# Side-chain chemistry of an antibody Fv against a JAB domain protein

The target is a JAB domain-containing protein from Bacillaceae.

Target sequence: MQRADTFIMKKEVYLEMINCCRQKLPLEGCGLISGREGFGETLWCLPDSSISQSMFYISQDTLFSVVKQIEKRNEKLTGVFHSHPTTPAYPSSYDIRNNPYSHLAYLIVSFKKSEPDVGIFKIINQKHVSPLKIKVV

Starting Fv, numbered sequentially along each chain: VH: EVQLLESGGRLVQPGGSLTLSCAASGFPIRYGIISWLRQAPGKGLEWVSGIDGVFEATYYAASVKGRFTISRDNSKNTLYLQMNSLTADDTAVYYCAKVGSKENSGLALAYWGQGTLVTVSS VL: DIQMTQSPSTLSASVGDRVNITCRASQSIRIYLAWYQQKPGKAPKFLMYKYSTLATGVPSRFSGSGSGTEFTLTISSLQPDDFATYYCQHARDFPITFGQGTKVEIK

Folding the sequences together gives this model.
Amino acid sequence: MQRADTFIMKKEVYLEMINCCRQKLPLEGCGLISGREGFGETLWCLPDSSISQSMFYISQDTLFSVVKQIEKRNEKLTGVFHSHPTTPAYPSSYDIRNNPYSHLAYLIVSFKKSEPDVGIFKIINQKHVSPLKIKVV
Amino acid sequence: EVQLLESGGRLVQPGGSLTLSCAASGFPIRYGIISWLRQAPGKGLEWVSGIDGVFEATYYAASVKGRFTISRDNSKNTLYLQMNSLTADDTAVYYCAKVGSKENSGLALAYWGQGTLVTVSS
Amino acid sequence: DIQMTQSPSTLSASVGDRVNITCRASQSIRIYLAWYQQKPGKAPKFLMYKYSTLATGVPSRFSGSGSGTEFTLTISSLQPDDFATYYCQHARDFPITFGQGTKVEIK
Repeated sequence: MQRADTFIMKKEVYLEMINCCRQKLPLEGCGLISGREGFGETLWCLPDSSISQSMFYISQDTLFSVVKQIEKRNEKLTGVFHSHPTTPAYPSSYDIRNNPYSHLAYLIVSFKKSEPDVGIFKIINQKHVSPLKIKVV
Repeated sequence: EVQLLESGGRLVQPGGSLTLSCAASGFPIRYGIISWLRQAPGKGLEWVSGIDGVFEATYYAASVKGRFTISRDNSKNTLYLQMNSLTADDTAVYYCAKVGSKENSGLALAYWGQGTLVTVSS
Repeated sequence: DIQMTQSPSTLSASVGDRVNITCRASQSIRIYLAWYQQKPGKAPKFLMYKYSTLATGVPSRFSGSGSGTEFTLTISSLQPDDFATYYCQHARDFPITFGQGTKVEIK
């Protein structure tokens, strides 16, 4: 298992996440990350920009389909991501309040600057934000 | 077809405890967003507690937080509500209800059980 | 918590009347409003979601309008089957909450 302060993800997954979010500009992109041992091994880009505000807005049919595919790969959810087209790579108060998933890495891709910036966090008890280090392999 | 069937409602004394069950069929409960709701006699609907199966998150109304616990048994496809420190204000028909599976509907409750009555009285 | 307020609490109407029920949220819920119909002794019936999208099997005389903080359920020509209590629900995030209900009864 990876260190508690570090999220390990494959280079292709990292790049795919950025591309998933870039293709949605000027709207927010979003999706899921899965893997084994808590790693980021597979990216699941979601098509509907409105769900970046809350995972409650994912169609349950879509979510069921993705989770079945994750399970067929012998993987588990390890992270969730969305983008900030114009704000920093840090969770908003809304993001913090609406993320009760303390066991998942919470990733934000920011396009505020000319080059994309990625922040990674754990959000604990919908209140405490703990930054994570990323290791791209 | 999504179906929900509540059970376990009965008469209990104030200060007592009770566990309600909601047997689900037509979908795996581990993927569902499901809530408990209640309706006191002659009164409106009140949301009590909810669970997001995929993301393993639980939520409670302020009126029940610390007294009630929502849980599930994925192998039995059953949702539970453990109710402790019951008072007369907890007297109600209790429903379980599932968020709909179509389109981006938010937390709209598309499927409802028939309800189970809990009466808290000495 | 987002509070939902319905008006009127009770509405007397005749078959054929146009009926409007208003629901106000204490803060913006954007489009995430649902409506339910409930008859005595029965579970609520899912009527409408995303403020204006009819649930399966709901007659076209029902319609919804609004956004943000103010929403309206309209029954264009009231039928005998429509005498019931109606509830709005915000569906934006947890905790979800309901309006106090509007009873539509025969005049």

Every structure and binding outcome described here is computed rather than measured.

## Variant 1

Heavy-chain G32L and F55I, with light-chain D93F, are predicted to diminish binding relative to the starting design, which remains the reference.

In CDR-H2, F55 nestles among target L32, M55, L77, Y101 and L104, whereas the other replaced residues only graze the target. Isoleucine may fill this hydrophobic pocket less well than a phenyl ring, but the variant yields no reliable structure to confirm it.

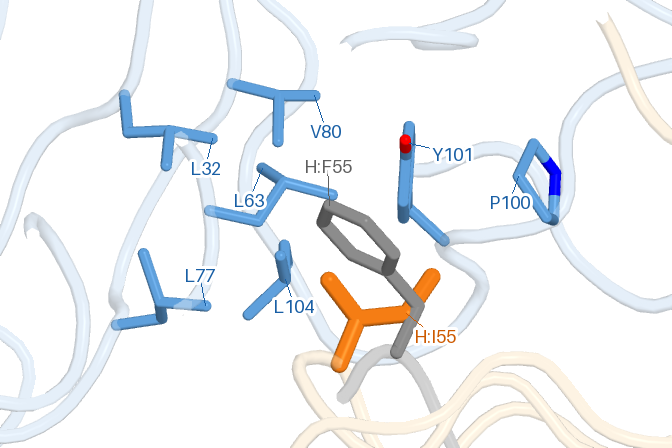
Heavy-chain F55I, with the old side chain gray and the new one orange, among target residues in blue, including L32, L77 and Y101. Dashes in these pictures mark polar contacts in a single prediction; the description keeps to bonds found in a majority of the models.

## Variant 2

With heavy-chain Y31K, E103D and L107M, predicted affinity is much lower.

Y31 in CDR-H1 lies against target F64 and V67 and hydrogen-bonds to E71. In CDR-H3, L107 meets target F56, while E103 is peripheral. The new binding geometry is uncertain, but lysine may be a poor partner for the nonpolar helix surface that tyrosine covers.

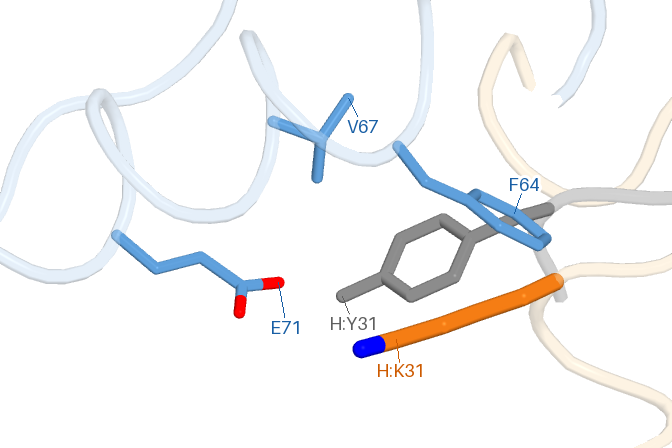
Heavy-chain Y31K beside target F64, V67 and E71.

## Variant 3

Combining heavy-chain P28W and Y31L with light-chain Y32D makes computed binding go down.

Both heavy-chain positions originally rest on target F64, and Y32 in CDR-L1 rests on target Y57. Added bulk, a lost hydrogen bond or a charge beside an aromatic ring could each be costly; without a dependable model, the cause stays open.

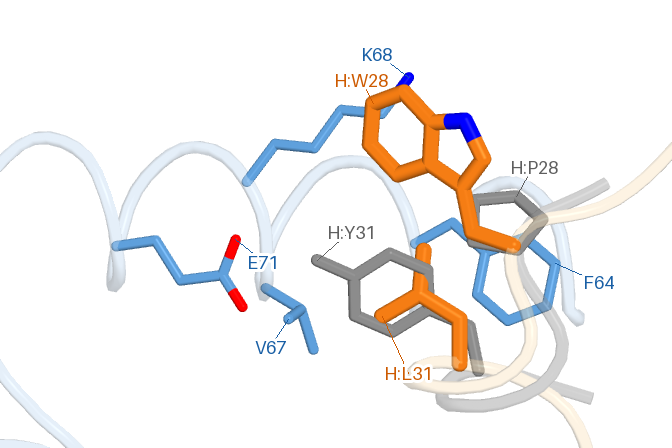
Heavy-chain Y31L and P28W near target F64, V67, K68 and E71.

## Variant 4

Heavy-chain D52Y and light-chain D93N are predicted to boost binding, and both enter the reference.

Each aspartate hardly reaches the target. Now Y52 in CDR-H2 fits against target M55, F56 and L63 and hydrogen-bonds to the M55 backbone, while N93 in CDR-L3 meets target F56 and Y94. Neutral side chains plausibly suit this largely hydrophobic surface better than carboxylates, though their separate contributions are unknown.

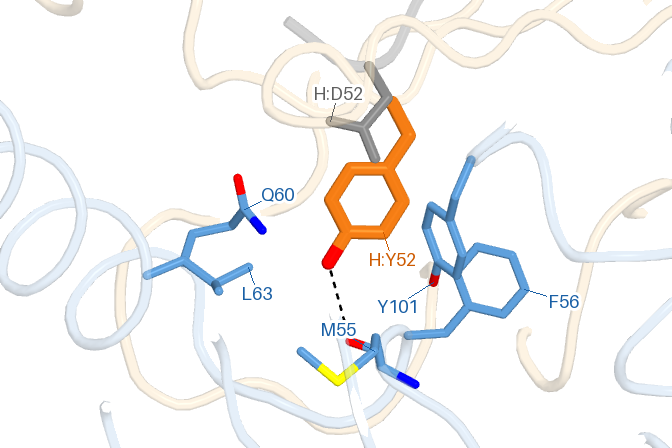
Heavy-chain D52Y with target M55, F56, Q60, L63 and Y101.

## Variant 5

After heavy-chain P28D and Y52R plus light-chain N93Q, predicted binding is sharply reduced.

No trustworthy complex emerges. Judging from the reference, aspartate would face target F64 and arginine would face M55, F56 and L63, where burying charge is likely expensive. Glutamine also lengthens the side chain beside target F56 and Y94.

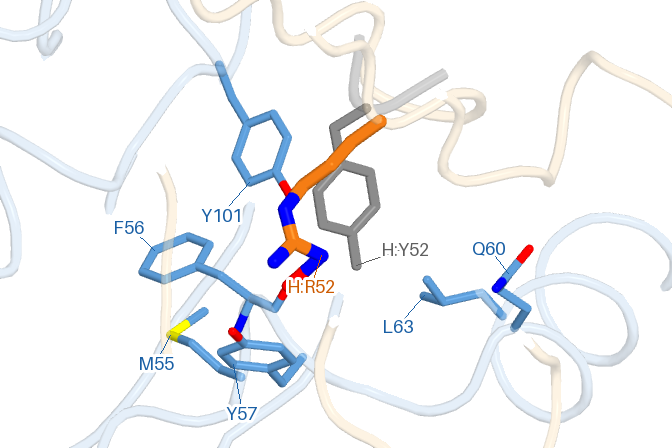
Heavy-chain Y52R amid target residues including M55, F56 and L63.

## Variant 6

Light-chain I29V, R30S and R92Y leave predicted binding essentially unchanged, so the reference stays.

In CDR-L1, positions 29 and 30 have little or no target contact before or after. In CDR-L3, Y92 keeps the backbone hydrogen bond to target Y57 and adds packing against Y57 and Y94. Meanwhile light-chain N93 trades its contact with target Y94 for a hydrogen bond to N98, so gains and losses may cancel.

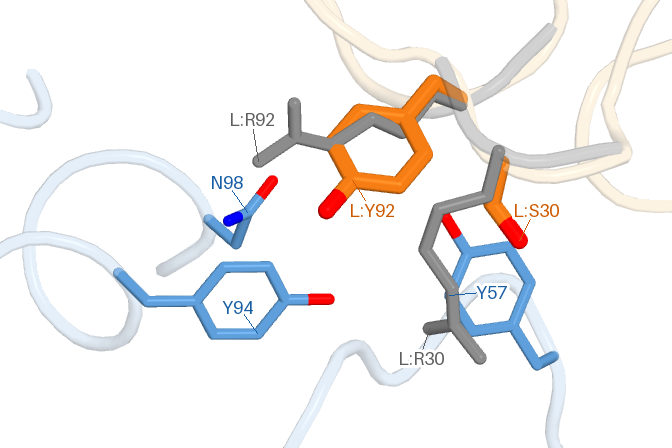
Light-chain R92Y and R30S with target Y57, Y94 and N98, the old binder superimposed on the new pose.

## Variant 7

Heavy-chain I33L alone gives higher predicted affinity and is carried forward.

Either isomer at this CDR-H1 position leans on target Q60. The gains appear nearby: heavy-chain Y52 hydrogen-bonds to target Q60, heavy-chain V54 contacts target L63, and the heavy-chain S101 backbone bonds to target S59. Moving the side chain's branch away from the backbone may let its neighbours settle more favorably.

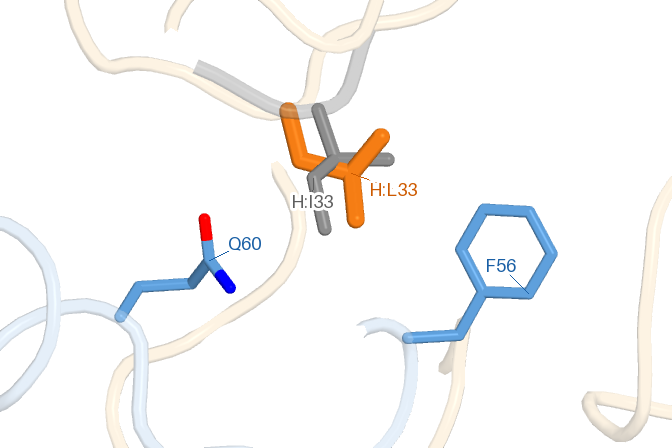
Heavy-chain I33L next to target F56 and Q60.

## Variant 8

With heavy-chain E103D and light-chain Y51A and T53N, computed binding goes up. All three join the reference.

D103 only skims target S59, and the CDR-L2 positions make no lasting contact before or after, so direct contacts do not explain the result. Elsewhere, heavy-chain Y59 and S101 gain hydrogen bonds to the backbones of target N98 and D61, respectively, while heavy-chain N104 loses one to target Y57. The effect may be indirect.

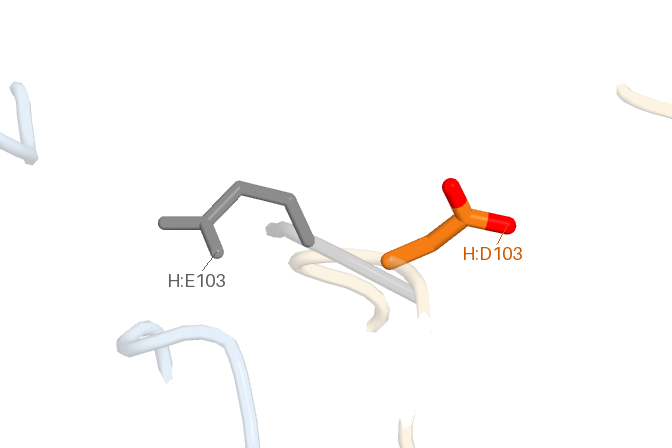
Heavy-chain E103D, with the old binder overlaid on the new pose and no target residue near enough to draw.

## Variant 9

Heavy-chain L33I and G100Y, together with light-chain R30Y, are predicted to diminish binding greatly.

I33 rests on target Q60 but reverses an earlier favorable substitution. Y100 in CDR-H3 scarcely reaches Q60 despite its bulk, and light-chain Y30 gives up arginine's contact with target I51. Heavy-chain Y52 also loses its hydrogen bonds to target M55 and Q60, suggesting that the disturbance spreads beyond the substituted sites.

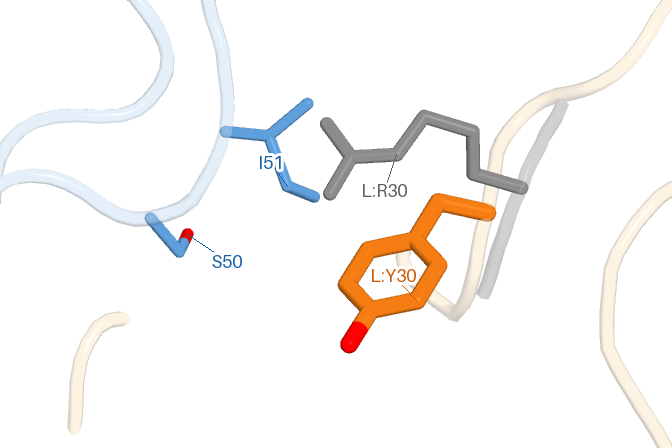
Light-chain R30Y near target S50 and I51.

## Variant 10

For heavy-chain S101M with light-chain R30G, predicted affinity is about the same, and neither is kept.

In CDR-H3, methionine exchanges serine's side-chain hydrogen bond to target D61 for packing against D61 and F64, while backbone bonding persists. Light-chain G30 loses the contact with target I51. These changes may offset each other, or each may matter little.

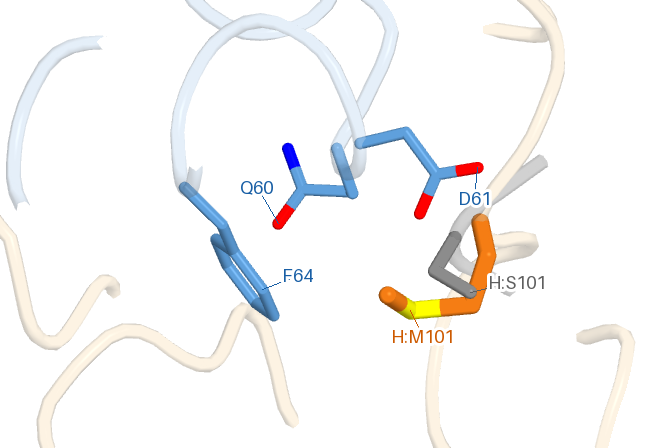
Heavy-chain S101M alongside target Q60, D61 and F64.

## Variant 11

Heavy-chain E56T, Y59V and G106M send computed binding down steeply.

In the reference CDR-H2, E56 touches target H103, and Y59 spans target F56 and P100 while bonding to the N98 backbone. Valine lacks both that reach and the hydroxyl. Methionine at CDR-H3 position 106 might also crowd target F56 and Y57. Both explanations are tentative, since the variant cannot be placed reliably.

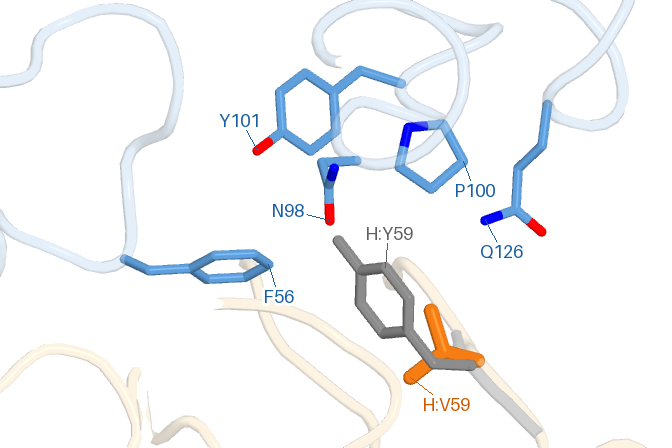
Heavy-chain Y59V, overlaid on the earlier design's pose, with target residues including F56, N98 and P100.

## Variant 12

With heavy-chain L33T alone, predicted binding is strongly reduced.

Leucine only brushes target F56 and Q60 in this reference, whereas threonine hydrogen-bonds to Q60. However, heavy-chain Y52 loses its packing against target Q60, and heavy-chain Y59 its bond to target N98. Threonine, like isoleucine, branches next to the backbone, a shape that may support neighbouring residues poorly. An added hydrogen bond need not be a net gain.

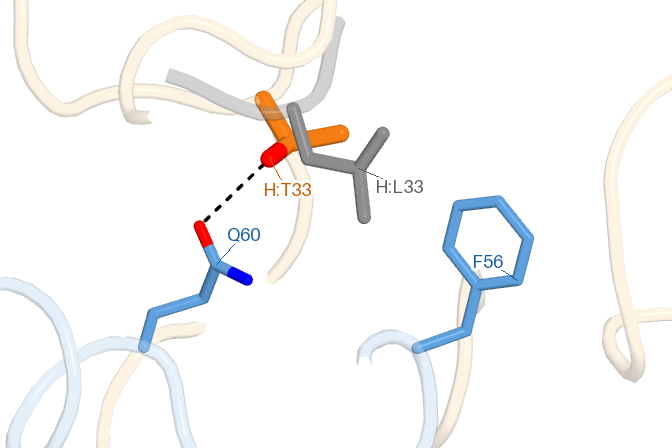
Heavy-chain L33T beside target F56 and Q60.

## Variant 13

Pairing heavy-chain Y31M with light-chain Y32V leaves predicted binding roughly level, and the reference stands.

M31 loses the hydrogen bond to target E71 but still covers F64 and V67 and reaches K68. Light-chain V32 retains the contact with target Y57. Nonpolar coverage may therefore matter more at these sites than tyrosine itself.

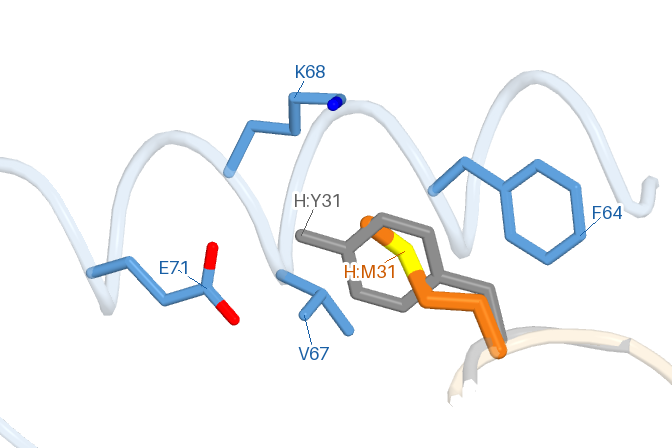
Heavy-chain Y31M with target F64, V67, K68 and E71.

## Variant 14

Heavy-chain R30V and S101K give far lower predicted affinity.

Valine removes the CDR-H1 salt bridge to target E71. Lysine keeps backbone bonding to target D61, but loses serine's side-chain hydrogen bond and forms no salt bridge in return. The binder shifts, and heavy-chain Y52 leaves target M55 for Y57 and I58. Either lost polar contact could help hold the original alignment.

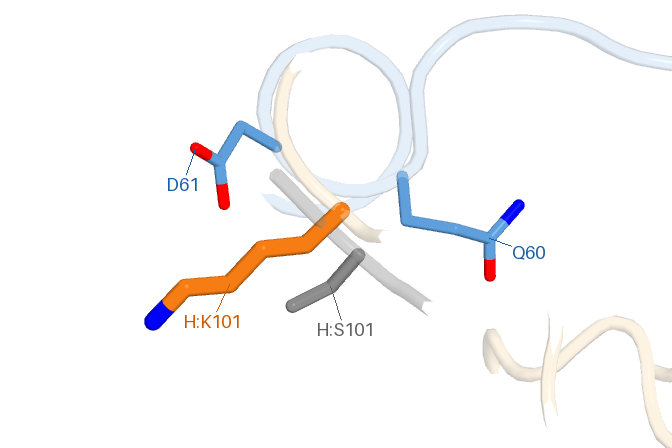
Heavy-chain S101K near target Q60 and D61.

## Variant 15

When heavy-chain R30M accompanies heavy-chain F55Y, computed binding goes down markedly.

Methionine cannot form the salt bridge to target E71. Tyrosine would bring a hydroxyl into the pocket of target L32, M55, L63, L77, V80 and Y101, where it may lack room or a partner. No convincing structure is available to distinguish these possibilities.

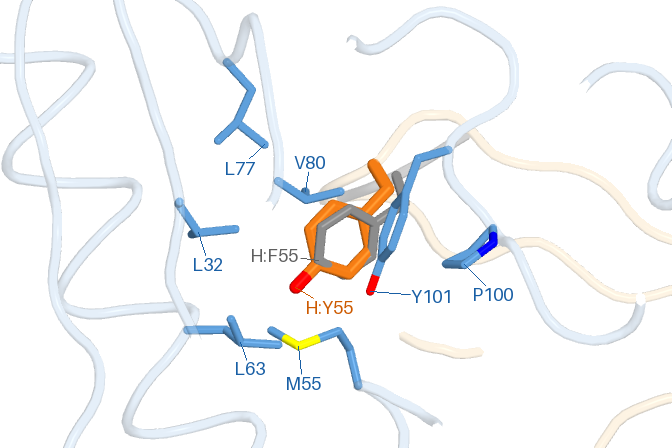
Heavy-chain F55Y among target residues including L32, M55, L77 and V80.

## Variant 16

With heavy-chain G53A and K102Q and light-chain R92L, predicted binding is improved, and this variant becomes the reference.

Position 53 in CDR-H2 stays off the target, and Q102 in CDR-H3 drops lysine's marginal contacts with target S59 and D61. Light-chain L92 preserves the backbone hydrogen bond to target Y57. These contacts do not account for the gain; a stiffer loop or less positive charge might contribute.

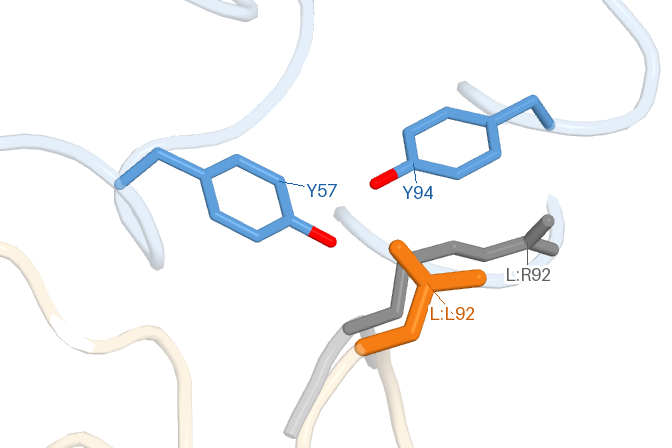
Light-chain R92L beside target Y57 and Y94.

## What the predictions favor

Variant 16 is the best design overall, with a confidently modelled interface and much higher predicted affinity than the start. It carries heavy-chain I33L, D52Y, G53A, K102Q and E103D, and light-chain Y51A, T53N, R92L and D93N.

Final sequence: VH: EVQLLESGGRLVQPGGSLTLSCAASGFPIRYGLISWLRQAPGKGLEWVSGIYAVFEATYYAASVKGRFTISRDNSKNTLYLQMNSLTADDTAVYYCAKVGSQDNSGLALAYWGQGTLVTVSS VL: DIQMTQSPSTLSASVGDRVNITCRASQSIRIYLAWYQQKPGKAPKFLMYKASNLATGVPSRFSGSGSGTEFTLTISSLQPDDFATYYCQHALNFPITFGQGTKVEIK

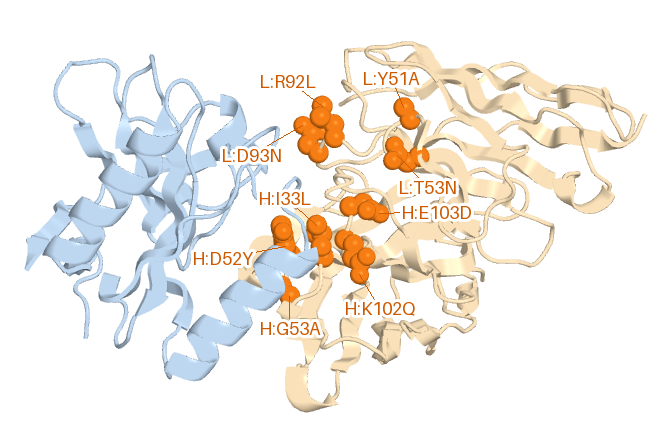
The whole final complex, with the target pale blue, the binder pale orange and side chains that differ from the start as orange spheres.

The predictions favor an aromatic core in heavy-chain CDR-H2. F55 fills the target's hydrophobic pocket, while Y52 and Y59 combine ring packing with hydrogen bonds to the target backbone at M55 and N98. Heavy-chain L107 and light-chain F94 add nonpolar cover for target F56. At heavy-chain position 33, the only site varied alone, leucine is favored over isoleucine and threonine.

Along the target helix, the models favor nonpolar contact from heavy-chain positions 28 and 31 against target F64, arginine at heavy-chain 30 opposite target E71, and serine or possibly methionine at heavy-chain 101. Heavy-chain 31 appears to tolerate methionine and light-chain 32 valine, while light-chain 92 keeps its backbone bond with every side chain tried.

The changes to avoid, inferred mostly from combined substitutions, are placing charge against the hydrophobic patches, replacing the CDR-H2 aromatics, removing the salt bridge to target E71, and pulling heavy-chain Y52 away from target M55 and Q60.